Q: The target is a PaREP1 family protein from Thermoprotei, with this sequence: MKQFSTAKFEEEIARKFLEENLIRNSAGKTYQSWKALVAAFASKNREKLKSLFQGKVRIKGGKKVEKVDWIIAVMPSTVLKIVAQTIGGKIDVYTNLALLIHSYQYNGPDSQGILSPYINDESAKADIVKLLDIINEILKEEGVKE

The starting minibinder is: GLSRAERFRNLSPAERKQVRKAEKAVRKLARKNDKLVREYARTGGSDKKVVQQFLDQFFDIMGELADVEDETDKLPKPQRELVEEFIEARFG

Co-folded model of the target and the binder:
């Protein structure tokens, strides 16, 4: 529930950045929105994920928490796709798009098209808008109001 | 807002040294994580034992990062925020 609200909040900020033509900033917020959405579905699939993320991890203050709970709370980029694949469905597939947008945020366009399909900012913007629309569709399906 | 570079330049030499020491620790862990990811990618990731070995090492790195975060929390706000942003850029 709170992860769904976070996803909506970040989605709204991402759209505001697009209105200001701050495309790389929008990419960042779009990616954060998607990670929050994956975290929400990870929470709903906690027991399935627990079989993959068994045991505890050390966190700040010398404390240990269940790995699965740490993953749901933090959703680090390193394991995002593994989590998404475990959840499956459109979460798995659209995580590929989110990761491309994440790369664009840090690297910008690749005019040669070798390391990124985004040869310019406009092609990245188009996919940012697409992922934001997908996020809204999923949130609406989950009963999250505007 | 001031840029990250401006905030760093506003620090004293001693305060900059604190930030650089923390960033060095973070960079070492980031390189270790990058190496882990590259090694895992080479395997194709299909074997359950290989996936578990990858995850075990990843969580070991995250535990070491928690120690860096504990030390970072002891820093005054200007230095702490710079280090936190550095961590986020690499592990966020």
């Amino acid at each position: 529930m709170k992860q769904f609200s976070t996803a909506k909040f970040e989605e709204e900020i991402a759209r505001k950045f697009l209105e200001e033509n701050l495309i790389r900033n929008s990419a960042g917020k779009t990616y954060q929105s998607w990670k929050a959405l994956v975290a929400a579905f990870a929470s709903k699939n906690r027991e399935k994920l627990k079989s993959l993320f068994q045991g505890k991890v050390r966190i700040k203050g010398g404390k240990k928490v269940e790995k699965v709970d740490w993953i749901i709370a933090v959703m680090p980029s390193t394991v995002l796709k593994i989590v998404a694949q475990t959840i499956g469905g459109k979460i798995d597939v659209y995580t590929n798009l989110a990761l491309l947008i994440h790369s664009y945020q840090y690297n910008g366009p690749d005019s040669q098209g070798i390391l990124s399909p985004y040869i310019n900012d406009e092609s990245a913007k188009a996919d940012i808008v697409k992922l934001l629309d997908i996020i809204n569709e999923i949130l609406k399906e989950e009963g999250v109001k505007e | 807002g001031l840029s990250r570079a401006e905030r760093f330049r506003n620090l004293s030499p001693a305060e900059r040294k604190q930030v650089r020491k923390a960033e060095k620790a973070v960079r070492k862990l980031a390189r270790k994580n990058d190496k882990l990811v590259r090694e895992y990618a080479r395997t194709g990731g299909s074997d359950k034992k290989v996936v578990q070995q990858f995850l075990d090492q990843f969580f070991d790195i995250m535990g070491e990062l928690a120690d860096v975060e504990d030390e970072t929390d002891k820093l005054p706000k200007p230095q702490r925020e710079l280090v936190e942003e550095f961590i986020e850029a690499r592990f966020g």

A: Every structure here is predicted, and each verdict on binding is computed from the modelled interface, not measured.

Q: The first candidate is Gly63Glu, in the binder's third helix, where the glycine backbone hydrogen bonds to target Arg58. What does adding a side chain do?

A: Predicted binding is improved, and this candidate becomes the incumbent, the design that new mutations are made in and compared with. Glu63 lies against target Val57 and Arg58 and hydrogen bonds to the Arg58 backbone. It probably helps by reaching across to a target strand that glycine can do little to cover.

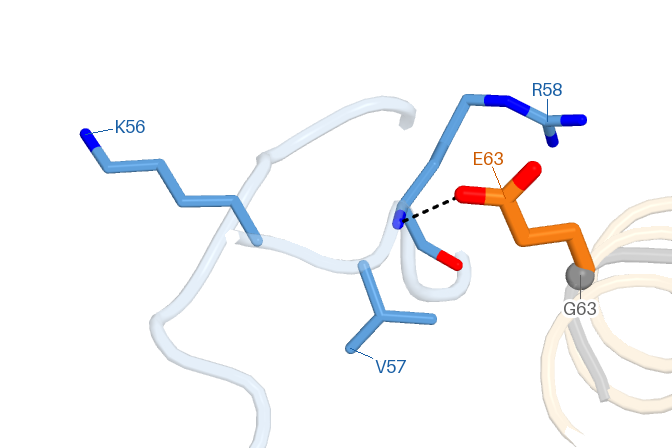
Gly63Glu is shown near target Lys56, Val57 and Arg58, with the old residue gray, the new one orange and the target's residues blue. Only one of the repeated predictions is pictured each time, with dashes for its possible hydrogen bonds; the text goes by what most predictions agree on, which may be fewer bonds.

Q: Binder Arg90, in the fourth helix, has no consistent contact with the target. What comes of Arg90Asp?

A: It is predicted to be harmless but no help, so Arg90 stays. The aspartate finds no partner either, which may be why reversing the charge matters so little.

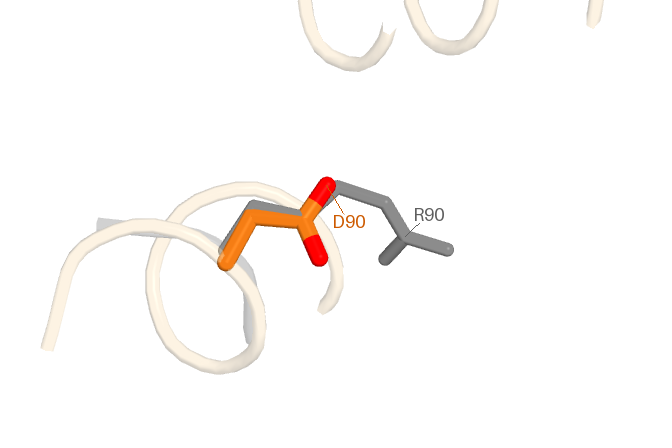
Arg90Asp is shown, with no target residue close enough to draw.

Q: Glu69, in the binder's third helix, rests against target Lys60. How does Glu69Gln fare?

A: Predicted binding is unchanged, and the incumbent stands. Glutamine keeps the contact with Lys60, suggesting that it does not depend on a negative charge.

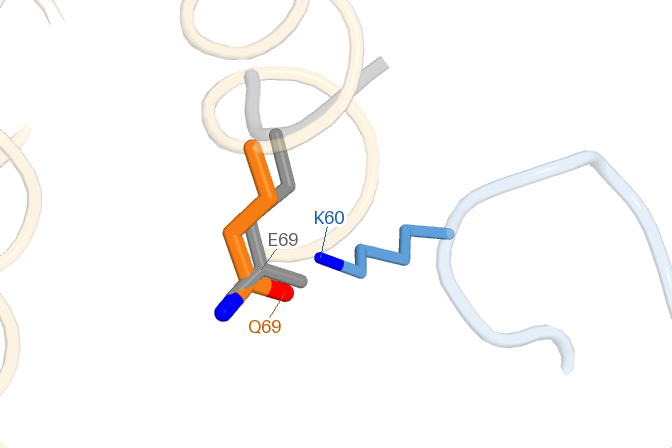
Glu69Gln is shown beside target Lys60.

Q: On the same helix, Leu55 sits against target Leu52 and Phe53. What about Leu55Met?

A: Predicted affinity falls, so leucine is kept. Methionine touches target Phe53, Val79 and Ile82 but leaves Leu52, while binder Asp56 gains a salt bridge to target Lys67. Leucine's branched shape may fit this hydrophobic patch better than a flexible chain with a longer reach.

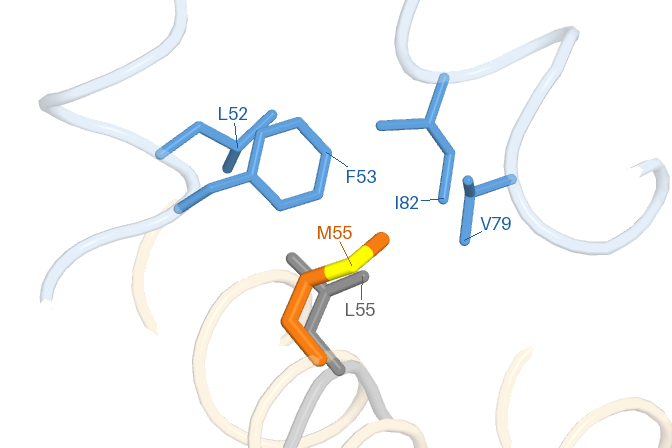
Leu55Met is shown among target Leu52, Phe53, Val79 and Ile82.

Q: Glu63Trp replaces the glutamate that contacts target Val57 and Arg58 and bonds to the Arg58 backbone. What happens?

A: This candidate is expected to be a much weaker binder, and Glu63 remains. Tryptophan still leans on Arg58 but loses both the Val57 contact and the hydrogen bond. Its rigid, bulky ring probably cannot settle along the strand as glutamate does.

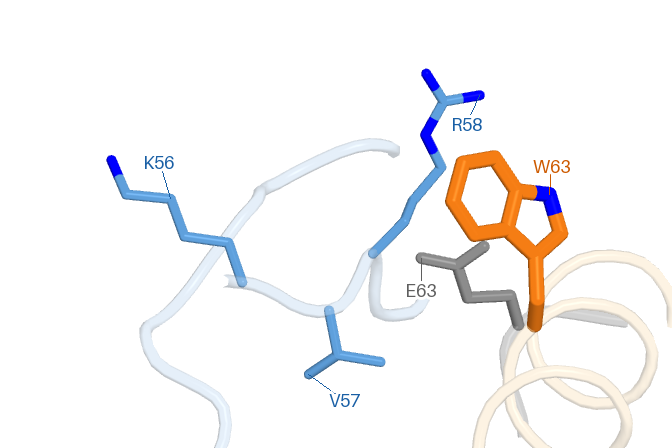
Glu63Trp is shown with target Lys56, Val57 and Arg58.

Q: The binder ends in a loop at Gly92, whose backbone hydrogen bonds to target Ser77. What does Gly92Asn do?

A: It comes out about level by the score and is not adopted. Asparagine keeps the Ser77 bond and adds one to target Lys35. That extra bond may only repay the cost of taking polar groups out of water.

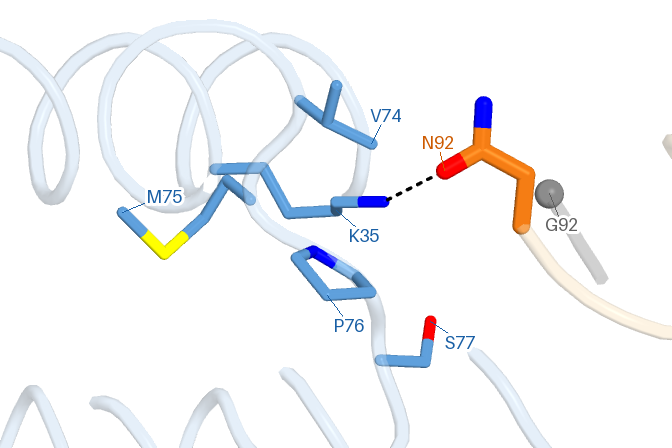
Gly92Asn is shown near target Lys35, Val74, Met75, Pro76 and Ser77.

Q: Phe58, in the binder's third helix, nestles against target Trp70, Pro76, Thr78 and Val79. How does Phe58Glu compare?

A: Predicted binding is greatly reduced, so Phe58 stays. Glutamate only grazes Thr78, and binder Asn33 loses its hydrogen bond to that same threonine. The likely cause is that a broad nonpolar contact disappears and a charge arrives on a surface ill suited to it.

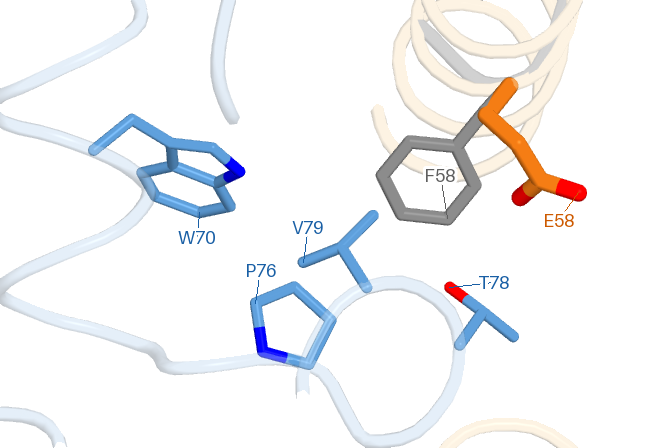
Phe58Glu is shown facing target Trp70, Pro76, Thr78 and Val79.

Q: Its neighbour, binder Phe59, is surrounded by target Phe53, Val57, Lys67, Trp70 and Ile71. What is the verdict on Phe59Tyr?

A: The mutation is predicted to be very harmful and is dropped. Tyrosine touches the same residues, so the contacts alone do not explain the loss. Its hydroxyl might crowd this largely hydrophobic pocket or be buried without a hydrogen bonding partner.

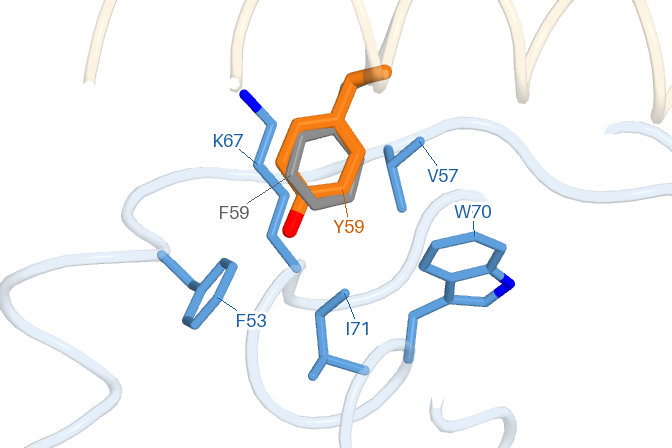
Phe59Tyr is shown among target Phe53, Val57, Lys67, Trp70 and Ile71.

Q: Arg42, in the binder's second helix, does not reliably touch the target. And Arg42Lys?

A: Predicted affinity holds steady, and the incumbent is retained. Lysine preserves the charge and likewise makes no lasting contact, so the interface presumably feels little difference.

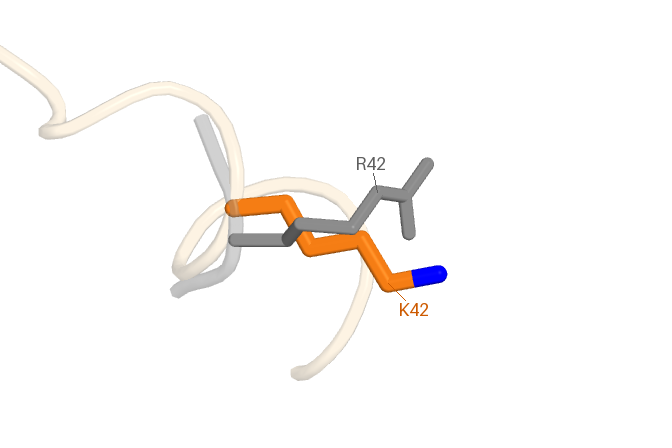
Arg42Lys is shown, with no target residue within drawing range.

Q: Glu63Asp shortens the binder side chain that lies along target Val57 and Arg58 and bonds to the latter's backbone. How does it do?

A: It is inferior by the score, so glutamate carries forward. Aspartate touches Arg58, forms a salt bridge with it and bonds to it through the binder's backbone, while binder Asp73 gains packing against target Lys60. However, the Val57 contact and the bond to the target's backbone are gone. Glycine and tryptophan lack these too, which suggests that glutamate's reach matters more than charge alone.

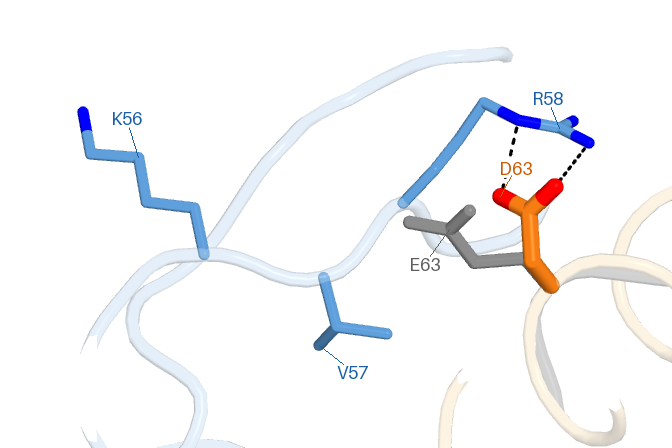
Glu63Asp is shown alongside target Lys56, Val57 and Arg58.

Q: Asp73, in the binder's third helix, forms a salt bridge with target Lys60. What follows from Asp73Glu?

A: There is no real change in predicted binding, and Asp73 is kept. Glutamate makes the same bridge, probably because the flexible lysine can accommodate either length.

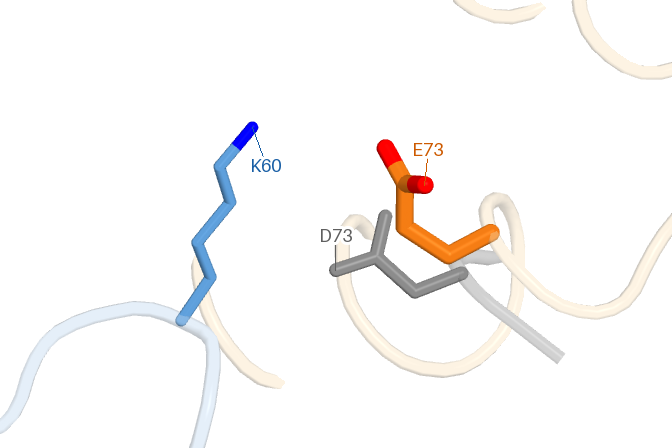
Asp73Glu is shown next to target Lys60.

Q: Leu55Phe puts a ring where the binder's leucine meets target Leu52 and Phe53. What is the result?

A: A weaker binder is expected, and the incumbent stands. Phenylalanine keeps both contacts and adds target Val79 and Ile82, but binder Gly92 loses its backbone bond to target Ser77. The larger ring may shift how the binder sits. As with methionine, touching more residues need not mean a better fit.

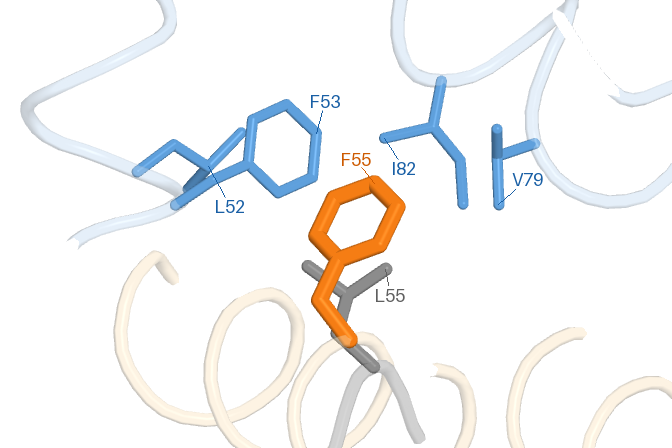
Leu55Phe is shown with target Leu52, Phe53, Val79 and Ile82.

Q: Asn33, in the binder's second helix, hydrogen bonds to target Thr78. What about Asn33Gln?

A: The two designs roughly tie by the score, so Asn33 stays. Glutamine keeps the bond and also presses against Thr78, and binder Asp73 picks up packing against target Lys60. Either amide seems able to do the job.

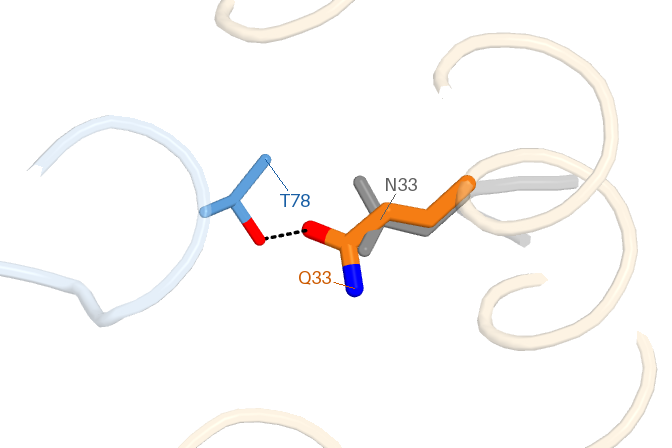
Asn33Gln is shown beside target Thr78.

Q: A turn along that helix, binder Val37 only brushes target Thr78. How does Val37Ile fare?

A: It is predicted to be neutral and is not carried forward. Isoleucine makes fuller contact with Thr78, but one added carbon apparently covers too little surface to matter.

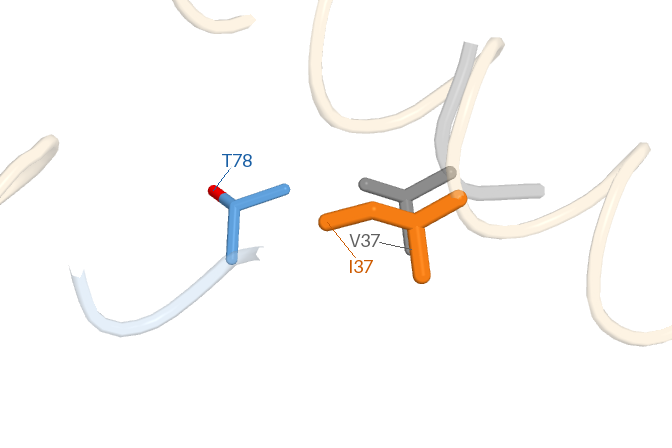
Val37Ile is shown near target Thr78.

Q: What happens with Leu55Pro, at the third-helix leucine that contacts target Leu52 and Phe53?

A: Predicted affinity falls sharply, and leucine remains. Proline touches only Phe53. Besides having less reach, it lacks the backbone hydrogen used in helical bonding, so it may distort the helix that carries most of the interface.

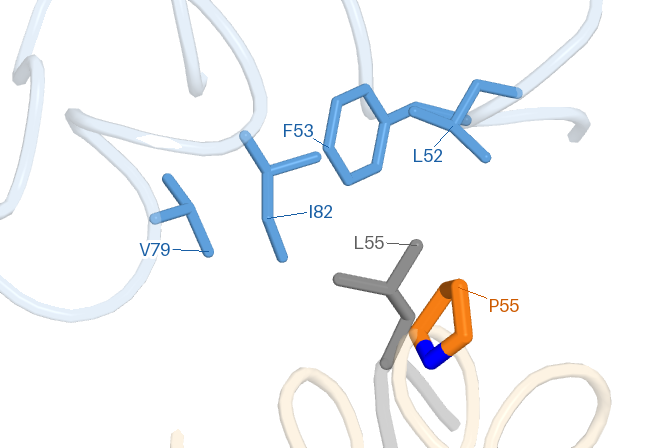
Leu55Pro is shown facing target Leu52, Phe53, Val79 and Ile82.

Q: Glu69Ile places a hydrophobic side chain where the binder's glutamate rests on target Lys60. What does that do?

A: Predicted binding is essentially unchanged, so Glu69 stays. Isoleucine lies against Lys60 too. With acidic, neutral polar and nonpolar residues all faring alike, this contact appears to ask for little specific chemistry.

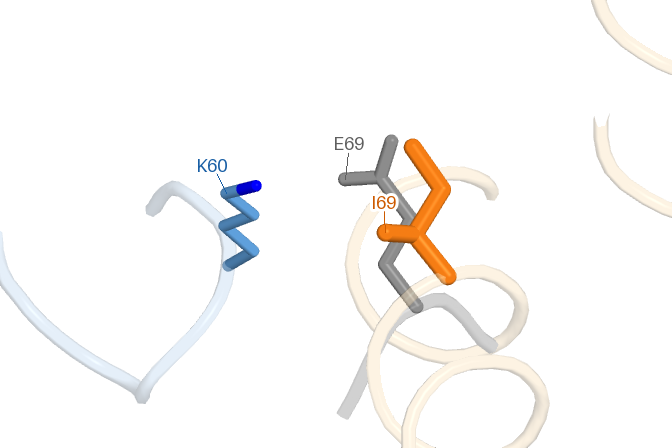
Glu69Ile is shown with target Lys60.

Q: Gly92Tyr changes the binder's terminal glycine, whose backbone bonds to target Ser77. How does it compare?

A: Predicted affinity rises, and this candidate becomes the incumbent. Tyr92 lies against target Val74 and Pro76, and its backbone hydrogen bonds to target Gln32 and Lys35. Binder Phe91 takes over the link to Ser77, backbone to backbone, while binder Phe58 loses contact with target Trp70. The ring probably anchors the tail on a nonpolar surface that neither glycine nor asparagine uses, though the rearranged bonds may also contribute.

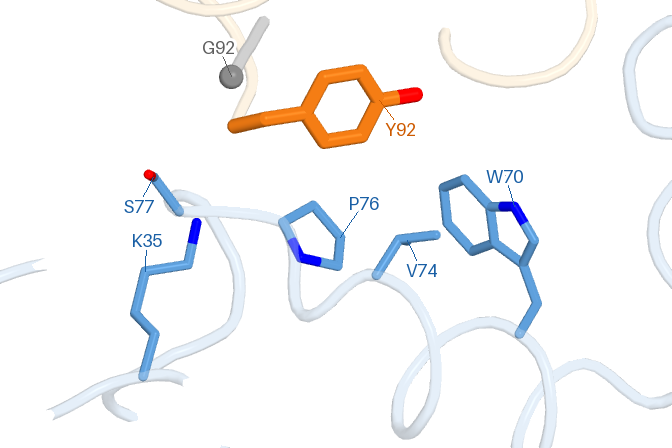
Gly92Tyr is shown among target Lys35, Trp70, Val74, Pro76 and Ser77.

Q: The binder's own Pro76 sits in a loop, without persistent contact with the target. What comes of Pro76Ser?

A: The mutation is predicted to be harmless, with no gain, and the incumbent stands. Serine does not engage the target either, and the loop seems to tolerate losing proline's rigidity.

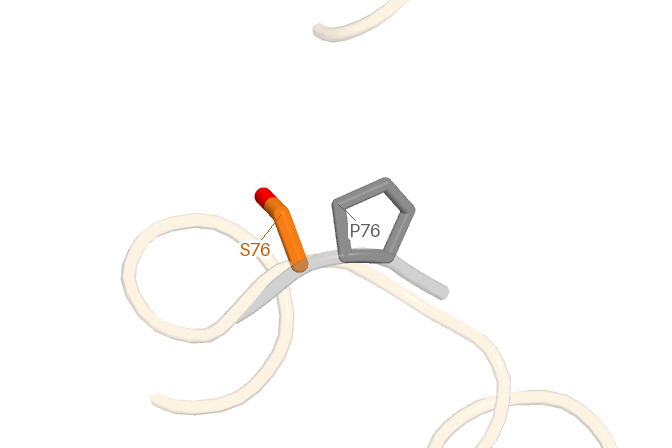
Pro76Ser in the binder is shown, with no target residue near enough to include.

Q: Which design comes out best overall?

A: It is the incumbent carrying Gly63Glu and Gly92Tyr, which is expected to be a stronger binder than the starting design and has a confidently predicted interface. Its sequence is: GLSRAERFRNLSPAERKQVRKAEKAVRKLARKNDKLVREYARTGGSDKKVVQQFLDQFFDIMEELADVEDETDKLPKPQRELVEEFIEARFY

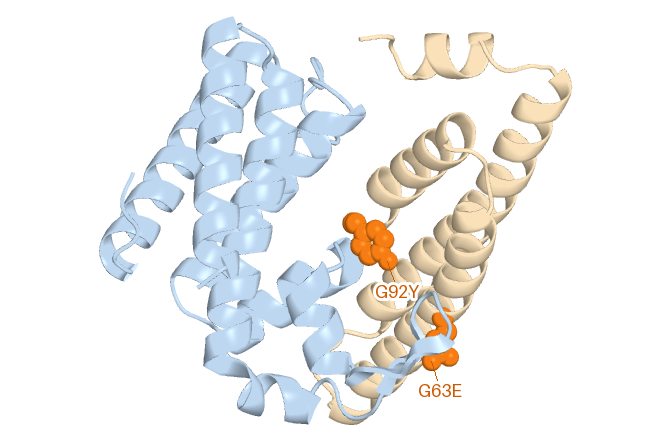
The whole final complex is shown, with the target pale blue, the binder pale orange and the side chains from Gly63Glu and Gly92Tyr as orange spheres.

Q: What does this target want from a binder?

A: The predictions favor a closely fitted hydrophobic core on the binder's third helix. That means Leu55 against target Leu52 and Phe53, Phe58 against target Pro76, Thr78 and Val79, and Phe59 in the pocket around target Phe53, Trp70 and Ile71. They also favor glutamate at binder position 63, long enough to reach target Val57 and the Arg58 backbone, and tyrosine at position 92 to cover target Val74 and Pro76.

Around this core, binder Asp67 and Asp73 form modelled salt bridges with target Arg58 and Lys60 respectively, though no mutation tests Asp67. Either acid serves at binder position 73 and either amide at 33, while positions 37, 42, 69, 76 and 90 accept the replacements tried without predicted gain.

What the predictions disfavor is methionine or phenylalanine at binder position 55 and the shorter acid at 63. Most of all, they argue against proline at 55, glutamate at 58, an added hydroxyl at 59 and tryptophan at 63.